Mutating a nanobody against a Leeuwenhoekiella nanhaiensis toxin

Our starting design is a 120-residue nanobody modelled against a toxin from Leeuwenhoekiella nanhaiensis, possibly just one domain of it. Every structure and binding outcome here is computed, not measured.

Target sequence: MRVKSALRKIRSVKMLSIQISREAESDLEDISFYTHLEWGERQAEKYLNDLLSCLNLLAKNPLIGQDMSVIQNDLRMFPFKSHYLFFIPKKKSILIVRILGQQMDFEAHL

Starting nanobody, numbered sequentially rather than by an antibody scheme: QVQLQESGGGLVQPGGSLRLSCTASESIDSFSAMGWYRQISGKERELVARIYTDVPITDYSDSVKGRFTITRDNTKNTVYLQMNSLKRGDTAVYYCNAIIVRGRRIEHIWGQGTQVTVSS

This is the structural model for those sequences.
């Protein structure tokens, strides 16, 4: 619920800038759930809001981050706090491919 | 192999200031990011501040925002953490961190840590 509400805000304000894959949407829901369990509601809300602000930053500066094209064509990675943001820049948007914890074997999930 | 060396830790009274330095053994121009983590006794290591290469972007944890400032000097391969208005809750071991992408791998490089103690 909270993740879907936050996604609607991004899409309504930045719809032409940010596309979120089905898998990345699920990643956001998992992050919201586990951060609530681990840190409580206040800290989880802050983390999610900061992460969504970072997605806007990527949309405005799509060539930041590191080239990961050895794994998938046009793939880039930006390290955000305890997660890696994997994305693909497009003509007037970015596609958020996955949002994975830094302890995960990210290649297995891409 | 990249090595990170921290310095500048010590004992300081509440309200005081310290400046941490972290020098890399090679050029930091190609690193993805550098930053500072801390480990408060009995807790997990947490991000304090991070600065990204070639973009004017910094991250701060909420607990330090407005009090701490991260800066970088590429000519000295060094990042700094200016810590002002220190509180007893800032007492921790502070670790320098670098994020480097090498081919298919994303690597975190860590310093040995420097102790910061805020005590009256």
């Amino acid at each position: 619920m909270r993740v879907k509400s936050a996604l609607r805000k991004i899409r309504s304000v930045k719809m032409l800038s940010i596309q979120i894959s089905r898998e990345a949407e699920s990643d956001l829901e998992d992050i919201s759930f586990y951060t609530h369990l681990e840190w409580g509601e206040r800290q989880a809300e802050k983390y999610l809001n900061d992460l969504l602000s970072c997605l806007n930053l990527l949309a405005k500066n799509p060539l930041i981050g590191q080239d990961m094209s050895v794994i998938q064509n046009d793939l880039r990675m930006f390290p955000f706090k305890s997660h890696y943001l994997f994305f693909i820049p497009k003509k007037k948007s970015i596609l958020i491919v996955r949002i994975l914890g830094q302890q995960m074997d990210f290649e297995a999930h891409l | 192999q990249v090595q990170l060396q921290e310095s500048g830790g010590g004992l300081v009274q509440p309200g005081g200031s310290l400046r941490l330095s972290c020098t890399a053994s090679e050029s930091i121009d190609s690193f993805s990011a550098m930053g500072w983590y801390r480990q408060i006794s009995g807790k997990e290591r947490e991000l304090v501040a991070r600065i990204y290469t070639d973009v004017p972007i910094t991250d701060y944890s909420d607990s330090v925002k407005g009090r701490f400032t991260i800066t970088r000097d590429n000519t000295k391969n060094t990042v700094y953490l200016q810590m002002n208005s220190l509180k007893r809750g800032d007492t921790a071991v502070y670790y320098c961190n670098a994020i480097i992408v090498r081919g298919r791998r994303i690597e975190h490089i860590w310093g040995q840590g420097t102790q910061v103690t805020v005590s009256s």

The nanobody's CDR3 lays I106 in a hydrophobic patch formed by the target's M68, M77, Y84, F86 and F106, while R104 meets the target's V70 and I71 and forms a salt bridge with its E107. CDR2 rests on the target's L57, I64, F78 and P79, and CDR1 reaches the target's loop residue Q66. Mutations are always in the nanobody, and each variant is compared with the current lead, initially this design.

Q: Our budget only covers predicted gains. Does Y52K with I57H qualify?

A: It doesn't; predicted binding goes down. In CDR2, Y52 lies against the target's F78 and P79 and hydrogen-bonds to the P79 backbone, while I57 touches the target's L57. The variant has no reliable pose. Both replacements bring polar groups to a greasy surface, and either could be responsible.

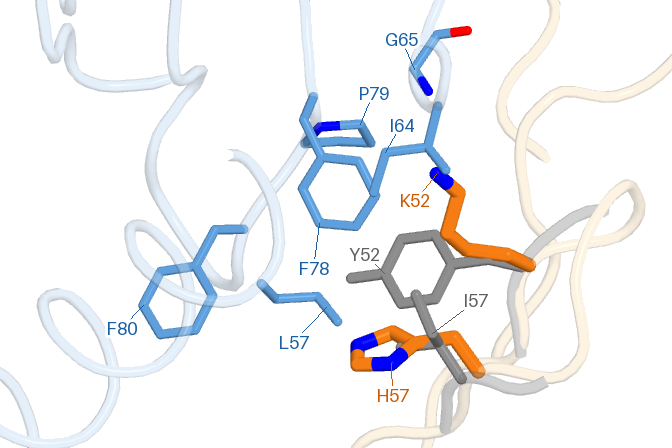
Y52K and I57H overlaid on the earlier pose near target L57, F78 and P79, with old side chains gray, new ones orange and target residues blue. Here and below, any dashes link polar atoms that lie close in one sampled model; the text follows the consensus of the predictions, so the two can differ.

Q: With V101N, is the binder predicted to become less sticky?

A: Yes, less sticky in the model. V101, in CDR3, nestles against the target's Q66 and M68. Asparagine is similar in size but polar, so it probably makes a poor neighbor for methionine. Its placement is uncertain, leaving no new contacts to inspect.

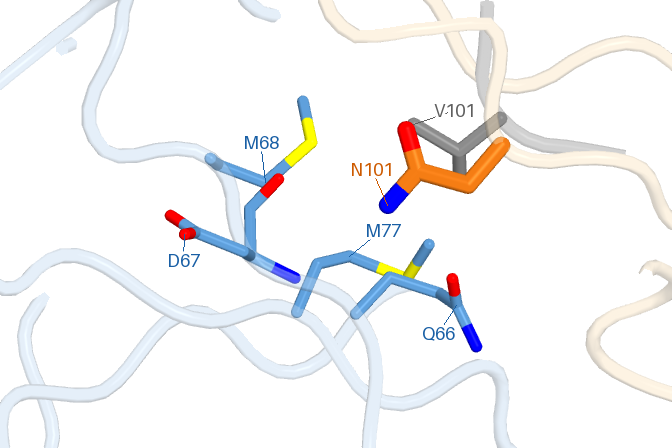
V101N overlaid on the earlier pose beside target Q66 and M68.

Q: What's the verdict on Y52W with I57L?

A: Unfavorable, with weaker predicted binding and no dependable pose. Both CDR2 positions stay hydrophobic, but tryptophan is bulkier than tyrosine and lacks its hydroxyl. It may fit the target's F78 and P79 less well, though this pair can't separate that from the reshaped side chain at 57.

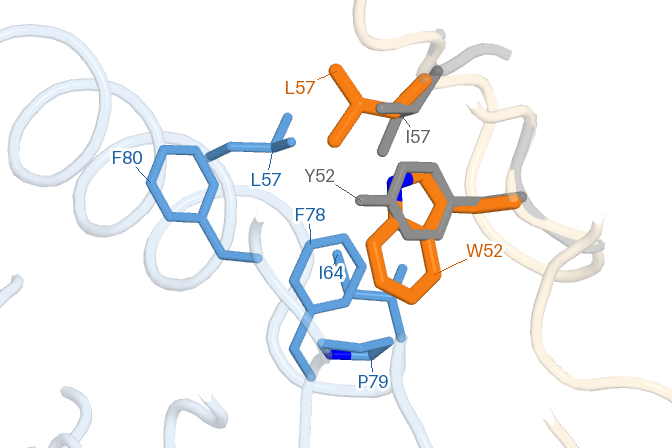
Y52W and I57L overlaid on the earlier pose near target L57, F78 and P79.

Q: Does S32A with Y52R improve predicted binding?

A: No, it makes predicted binding worse. Alanine removes the CDR1 hydroxyl that can hydrogen-bond to the target's Q66, and arginine puts a flexible, charged chain where a ring met the target's F78 and P79. The complex doesn't settle convincingly, and neither mutation can be singled out.

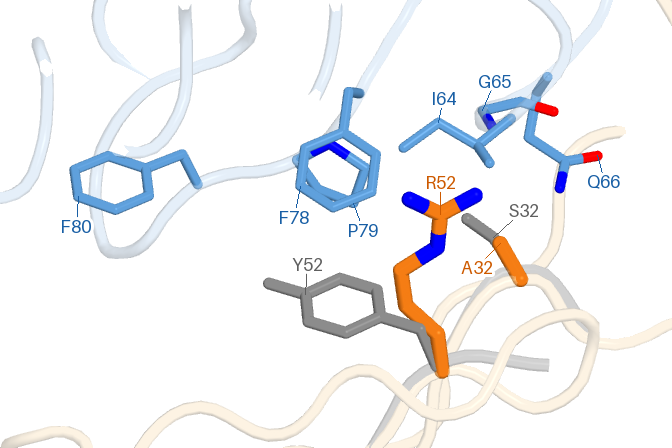
S32A and Y52R overlaid on the earlier pose near target Q66, F78 and P79.

Q: Could V101L give the binder a tighter modelled hold?

A: No, the model gives a looser hold, without a trustworthy pose. Leucine keeps this CDR3 position hydrophobic but reaches farther. Since asparagine also loses, the spot beside the target's Q66 and M68 seems to suit valine's compact, nonpolar shape, which branches close to the backbone.

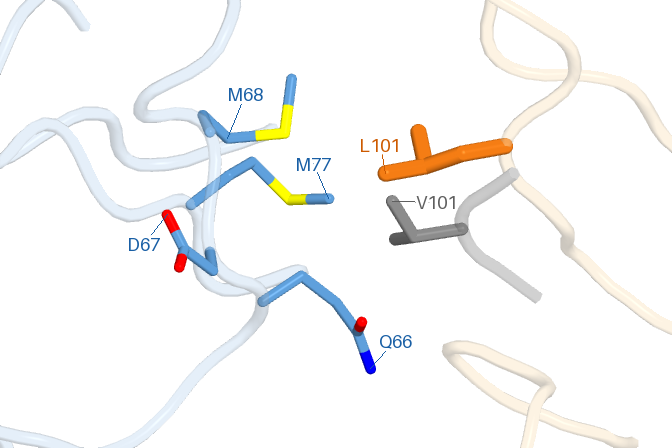
V101L beside target Q66 and M68.

Q: Does Y52T with I106Y cost us any predicted binding?

A: Yes, predicted binding is lost. Threonine shrinks the CDR2 side chain covering the target's F78 and P79, while tyrosine adds a large ring to the patch around the target's M68, M77 and Y84. A gap at one site or crowding at the other could explain why no clear pose emerges.

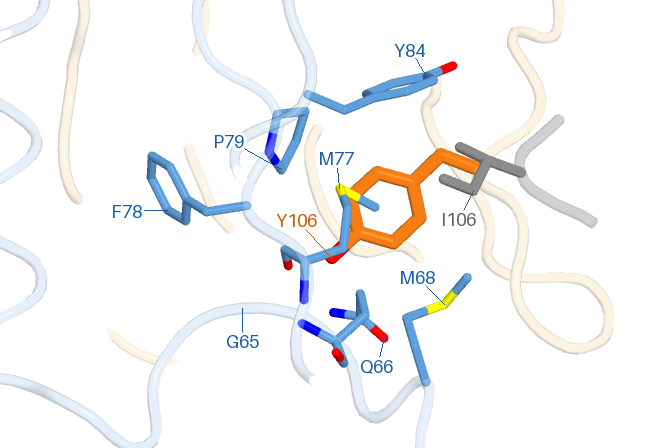
I106Y overlaid on the earlier pose near target M68, M77 and Y84.

Q: Does D54M with I57L qualify as a predicted gain?

A: It qualifies; predicted binding goes up. D54, in CDR2, has no consistent target contact, whereas M54 leans on the target's I64. The new leucine at 57 still touches the target's L57 and also reaches its F78. Broader hydrophobic contact plausibly helps, though the mutations share the credit. Leucine's presence here also makes Y52W the likelier problem in the earlier pair. Both mutations enter the current lead.

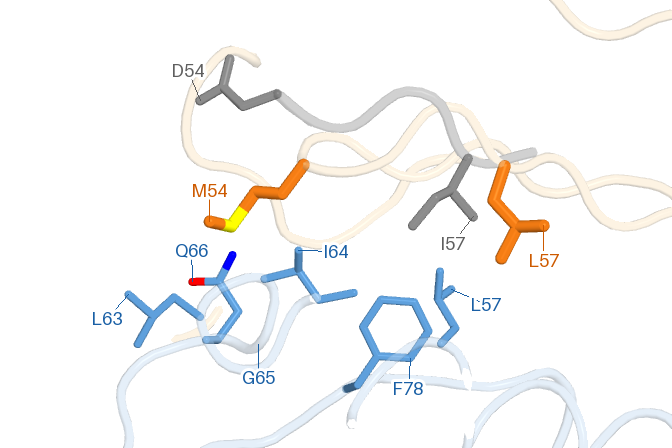
D54M and I57L near target L57, I64 and F78.

Q: Does I106V make the binder less sticky in the model?

A: Yes, it is predicted to be much less sticky. I106 sits among the target's M68, M77, Y84, F86 and F106. Valine is just one carbon smaller, yet the pose becomes unreliable, suggesting that this patch needs isoleucine's full shape.

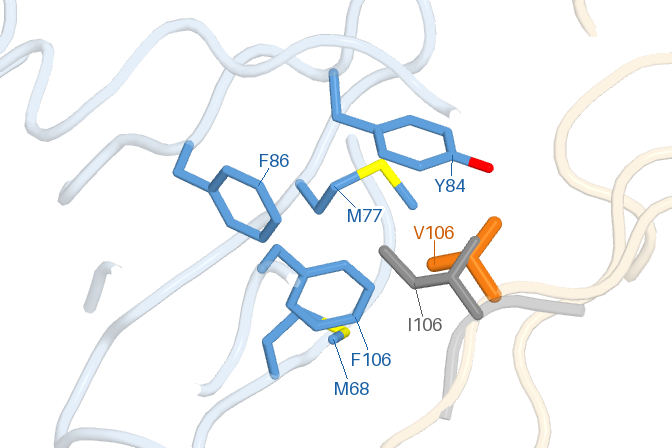
I106V among target M68, M77, Y84, F86 and F106.

Q: What's the verdict on H108Y?

A: Strongly unfavorable, with far weaker predicted binding. H108, in CDR3, hydrogen-bonds to the target's Y84 and Q102. Tyrosine can form hydrogen bonds too, but its larger ring may not fit here. With no credible pose for the variant, that remains an inference.

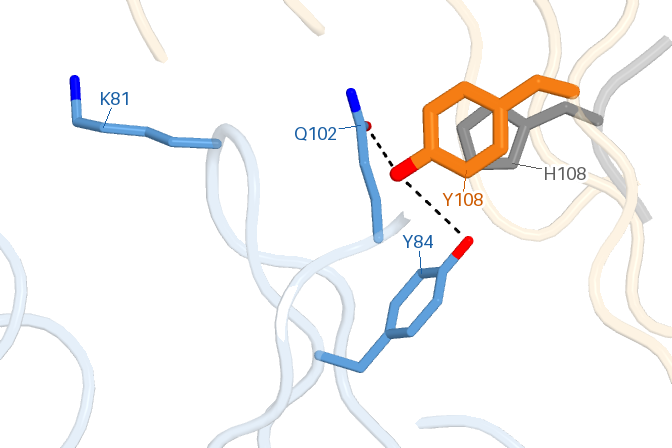
H108Y near target Y84 and Q102.

Q: Does S30P with I106L improve predicted binding?

A: No, predicted binding gets much worse, and the docking is uncertain. S30 only grazes the target's Q66, but proline constrains the CDR1 backbone. Leucine keeps I106's volume while moving its branch within the target's hydrophobic patch. A shape mismatch would agree with the valine result, although proline may contribute.

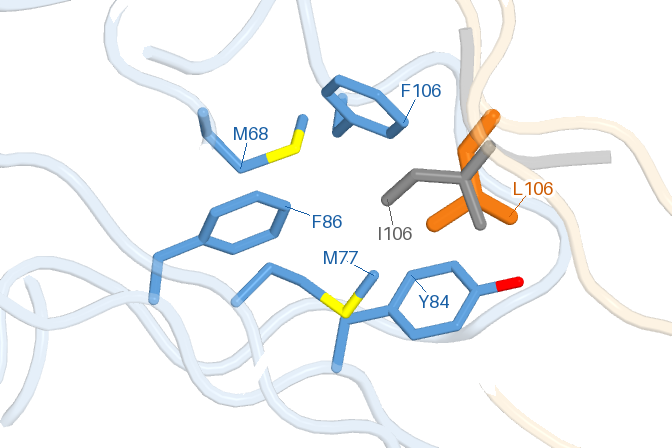
I106L among target M68, M77, Y84, F86 and F106.

Q: Could R50Q with G103W tighten the modelled hold?

A: No, the predicted hold is far looser. R50, in CDR2, hydrogen-bonds to the backbone of the target's K81, and glutamine is shorter and uncharged. G103 just brushes the target's V70, and tryptophan adds great bulk to that CDR3 turn. Without a settled pose, we can't tell which matters more.

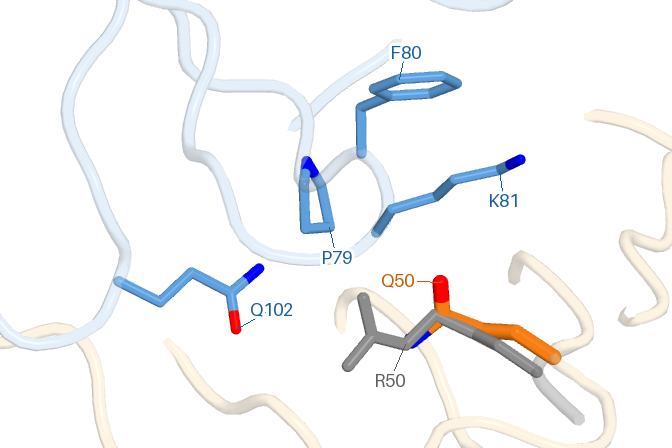
R50Q near target P79, F80 and K81.

Q: Does H108M cost us anything in the prediction?

A: No cost; predicted binding holds about level. Histidine's hydrogen bonds to the target's Y84 and Q102 disappear, and methionine rests against Q102 instead. Those bonds appear replaceable, so tyrosine's trouble may be its rigid bulk. With no gain, the current lead keeps H108.

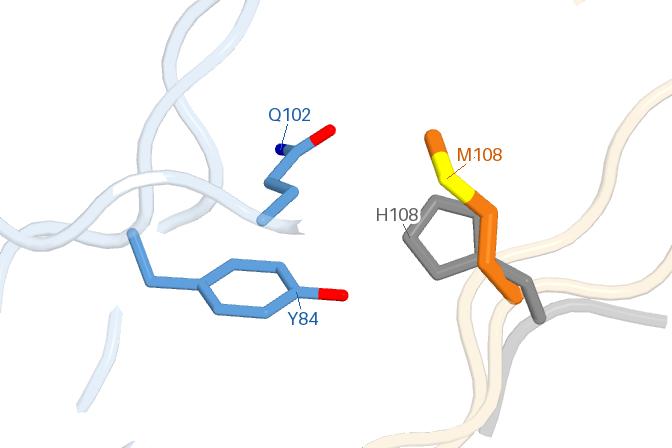
H108M beside target Y84 and Q102.

Q: Does S32A alone qualify as a predicted gain?

A: It qualifies; predicted binding rises. This CDR1 position gives up its hydrogen bond to the target's Q66, but alanine still touches Q66 and now meets the target's P79. A small nonpolar group seems to suit the proline ring better, which also points to Y52R as the likelier cause of the earlier loss. S32A joins the current lead.

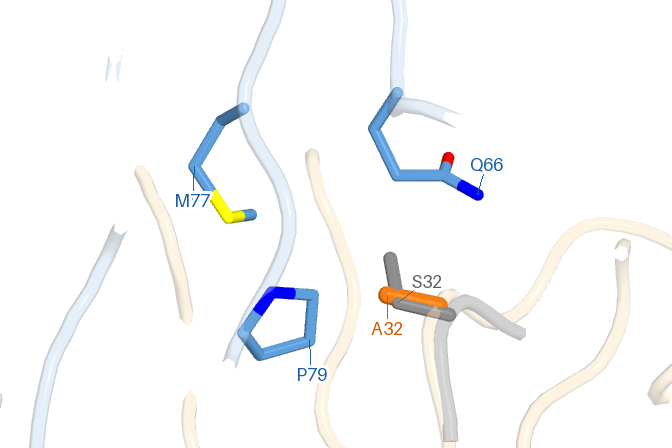
S32A near target Q66, M77 and P79.

Q: With I99V, is the binder predicted to become less sticky?

A: Yes, less sticky in the model. The smaller CDR3 side chain still touches the target's P79. Elsewhere, the binder's R50 gains a hydrogen bond to the target's P79 backbone, and its D59 and R104 pack against the target's K81 and E107, respectively. These contacts don't explain the decline. The current lead keeps I99.

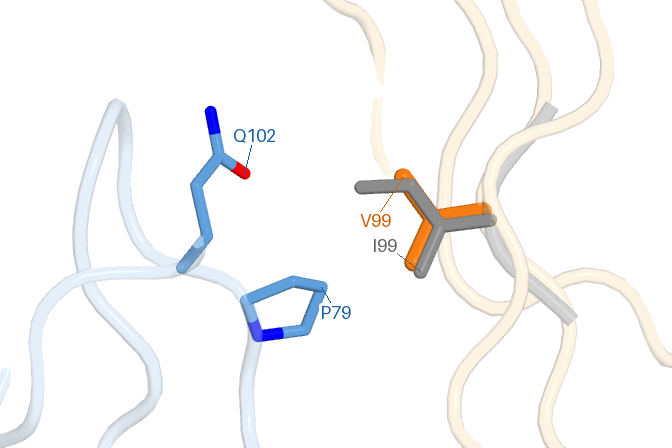
I99V near target P79 and Q102.

Q: What's the verdict on Y52V with H108F?

A: Very unfavorable, with much weaker predicted binding and no secure pose. Valine removes the ring lying on the target's F78 and P79. Phenylalanine replaces histidine's hydrogen bonds to the target's Y84 and Q102 with a larger, nonpolar ring. Both echo earlier losses, so either or both may be responsible.

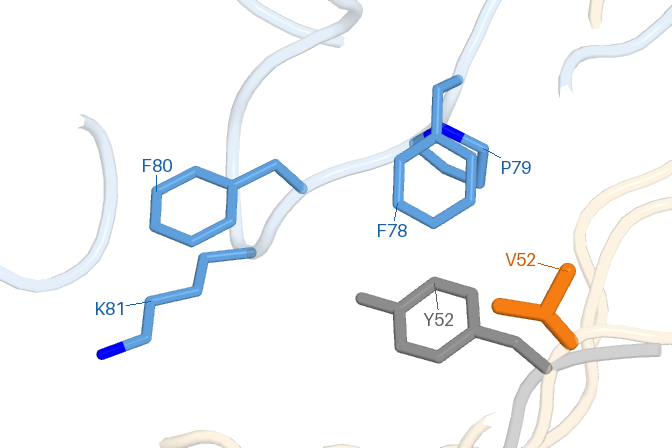
Y52V near target F78 and P79.

Q: Does I99V with I100G improve predicted binding?

A: Yes, predicted binding improves. V99 keeps the contact with the target's P79. I100 has no lasting target contact, and G100 only skims the target's Q66, but the binder's S30 and V101 now make backbone hydrogen bonds to Q66. Since I99V alone loses, glycine makes the difference in this pairing, perhaps by letting CDR3 settle differently. I100G is untested alone, and both mutations are kept.

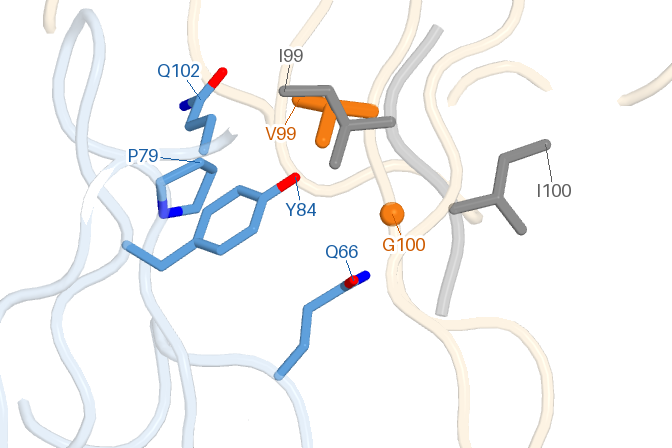
I99V and I100G near target Q66 and P79.

That variant is the best overall. It carries S32A, D54M, I57L, I99V and I100G, has a confidently modelled interface, and is predicted to bind far better than the start.

Final nanobody: QVQLQESGGGLVQPGGSLRLSCTASESIDSFAAMGWYRQISGKERELVARIYTMVPLTDYSDSVKGRFTITRDNTKNTVYLQMNSLKRGDTAVYYCNAVGVRGRRIEHIWGQGTQVTVSS

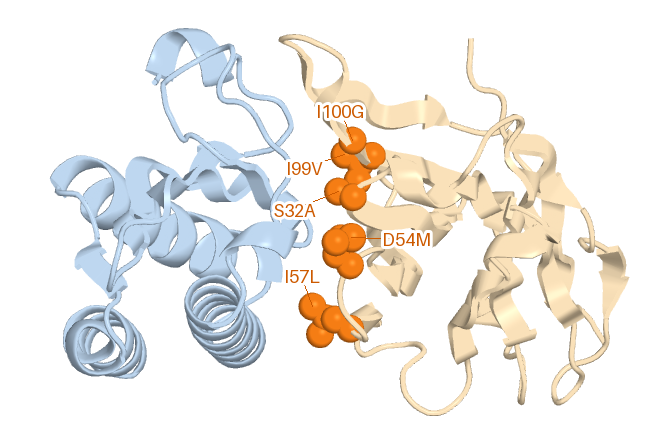
The final complex, with the target pale blue, the binder pale orange and side chains that differ from the start as orange spheres.

So what does this target want? The predictions favor closely fitted hydrophobic side chains: isoleucine at binder position 106 for the patch around the target's M77 and F86, valine at 101 beside its M68, and alanine at 32 against its P79. They favor keeping Y52 on the target's F78 and P79, although every replacement came with a second mutation. M54, which reaches the target's I64, is favored together with leucine at 57, whose own contacts don't persist in the final model.

Around that core, the predictions favor V99 paired with G100, along with backbone hydrogen bonds to the target's Q66. Binder position 108 accepts histidine or methionine. The binder's R50 and R104 supply polar links to the target's K81 backbone and E107, though neither is tested alone. The changes to avoid, by these predictions, are resizing or reshaping 106, a longer or polar side chain at 101, a larger ring at 108, and trimming 99 by itself.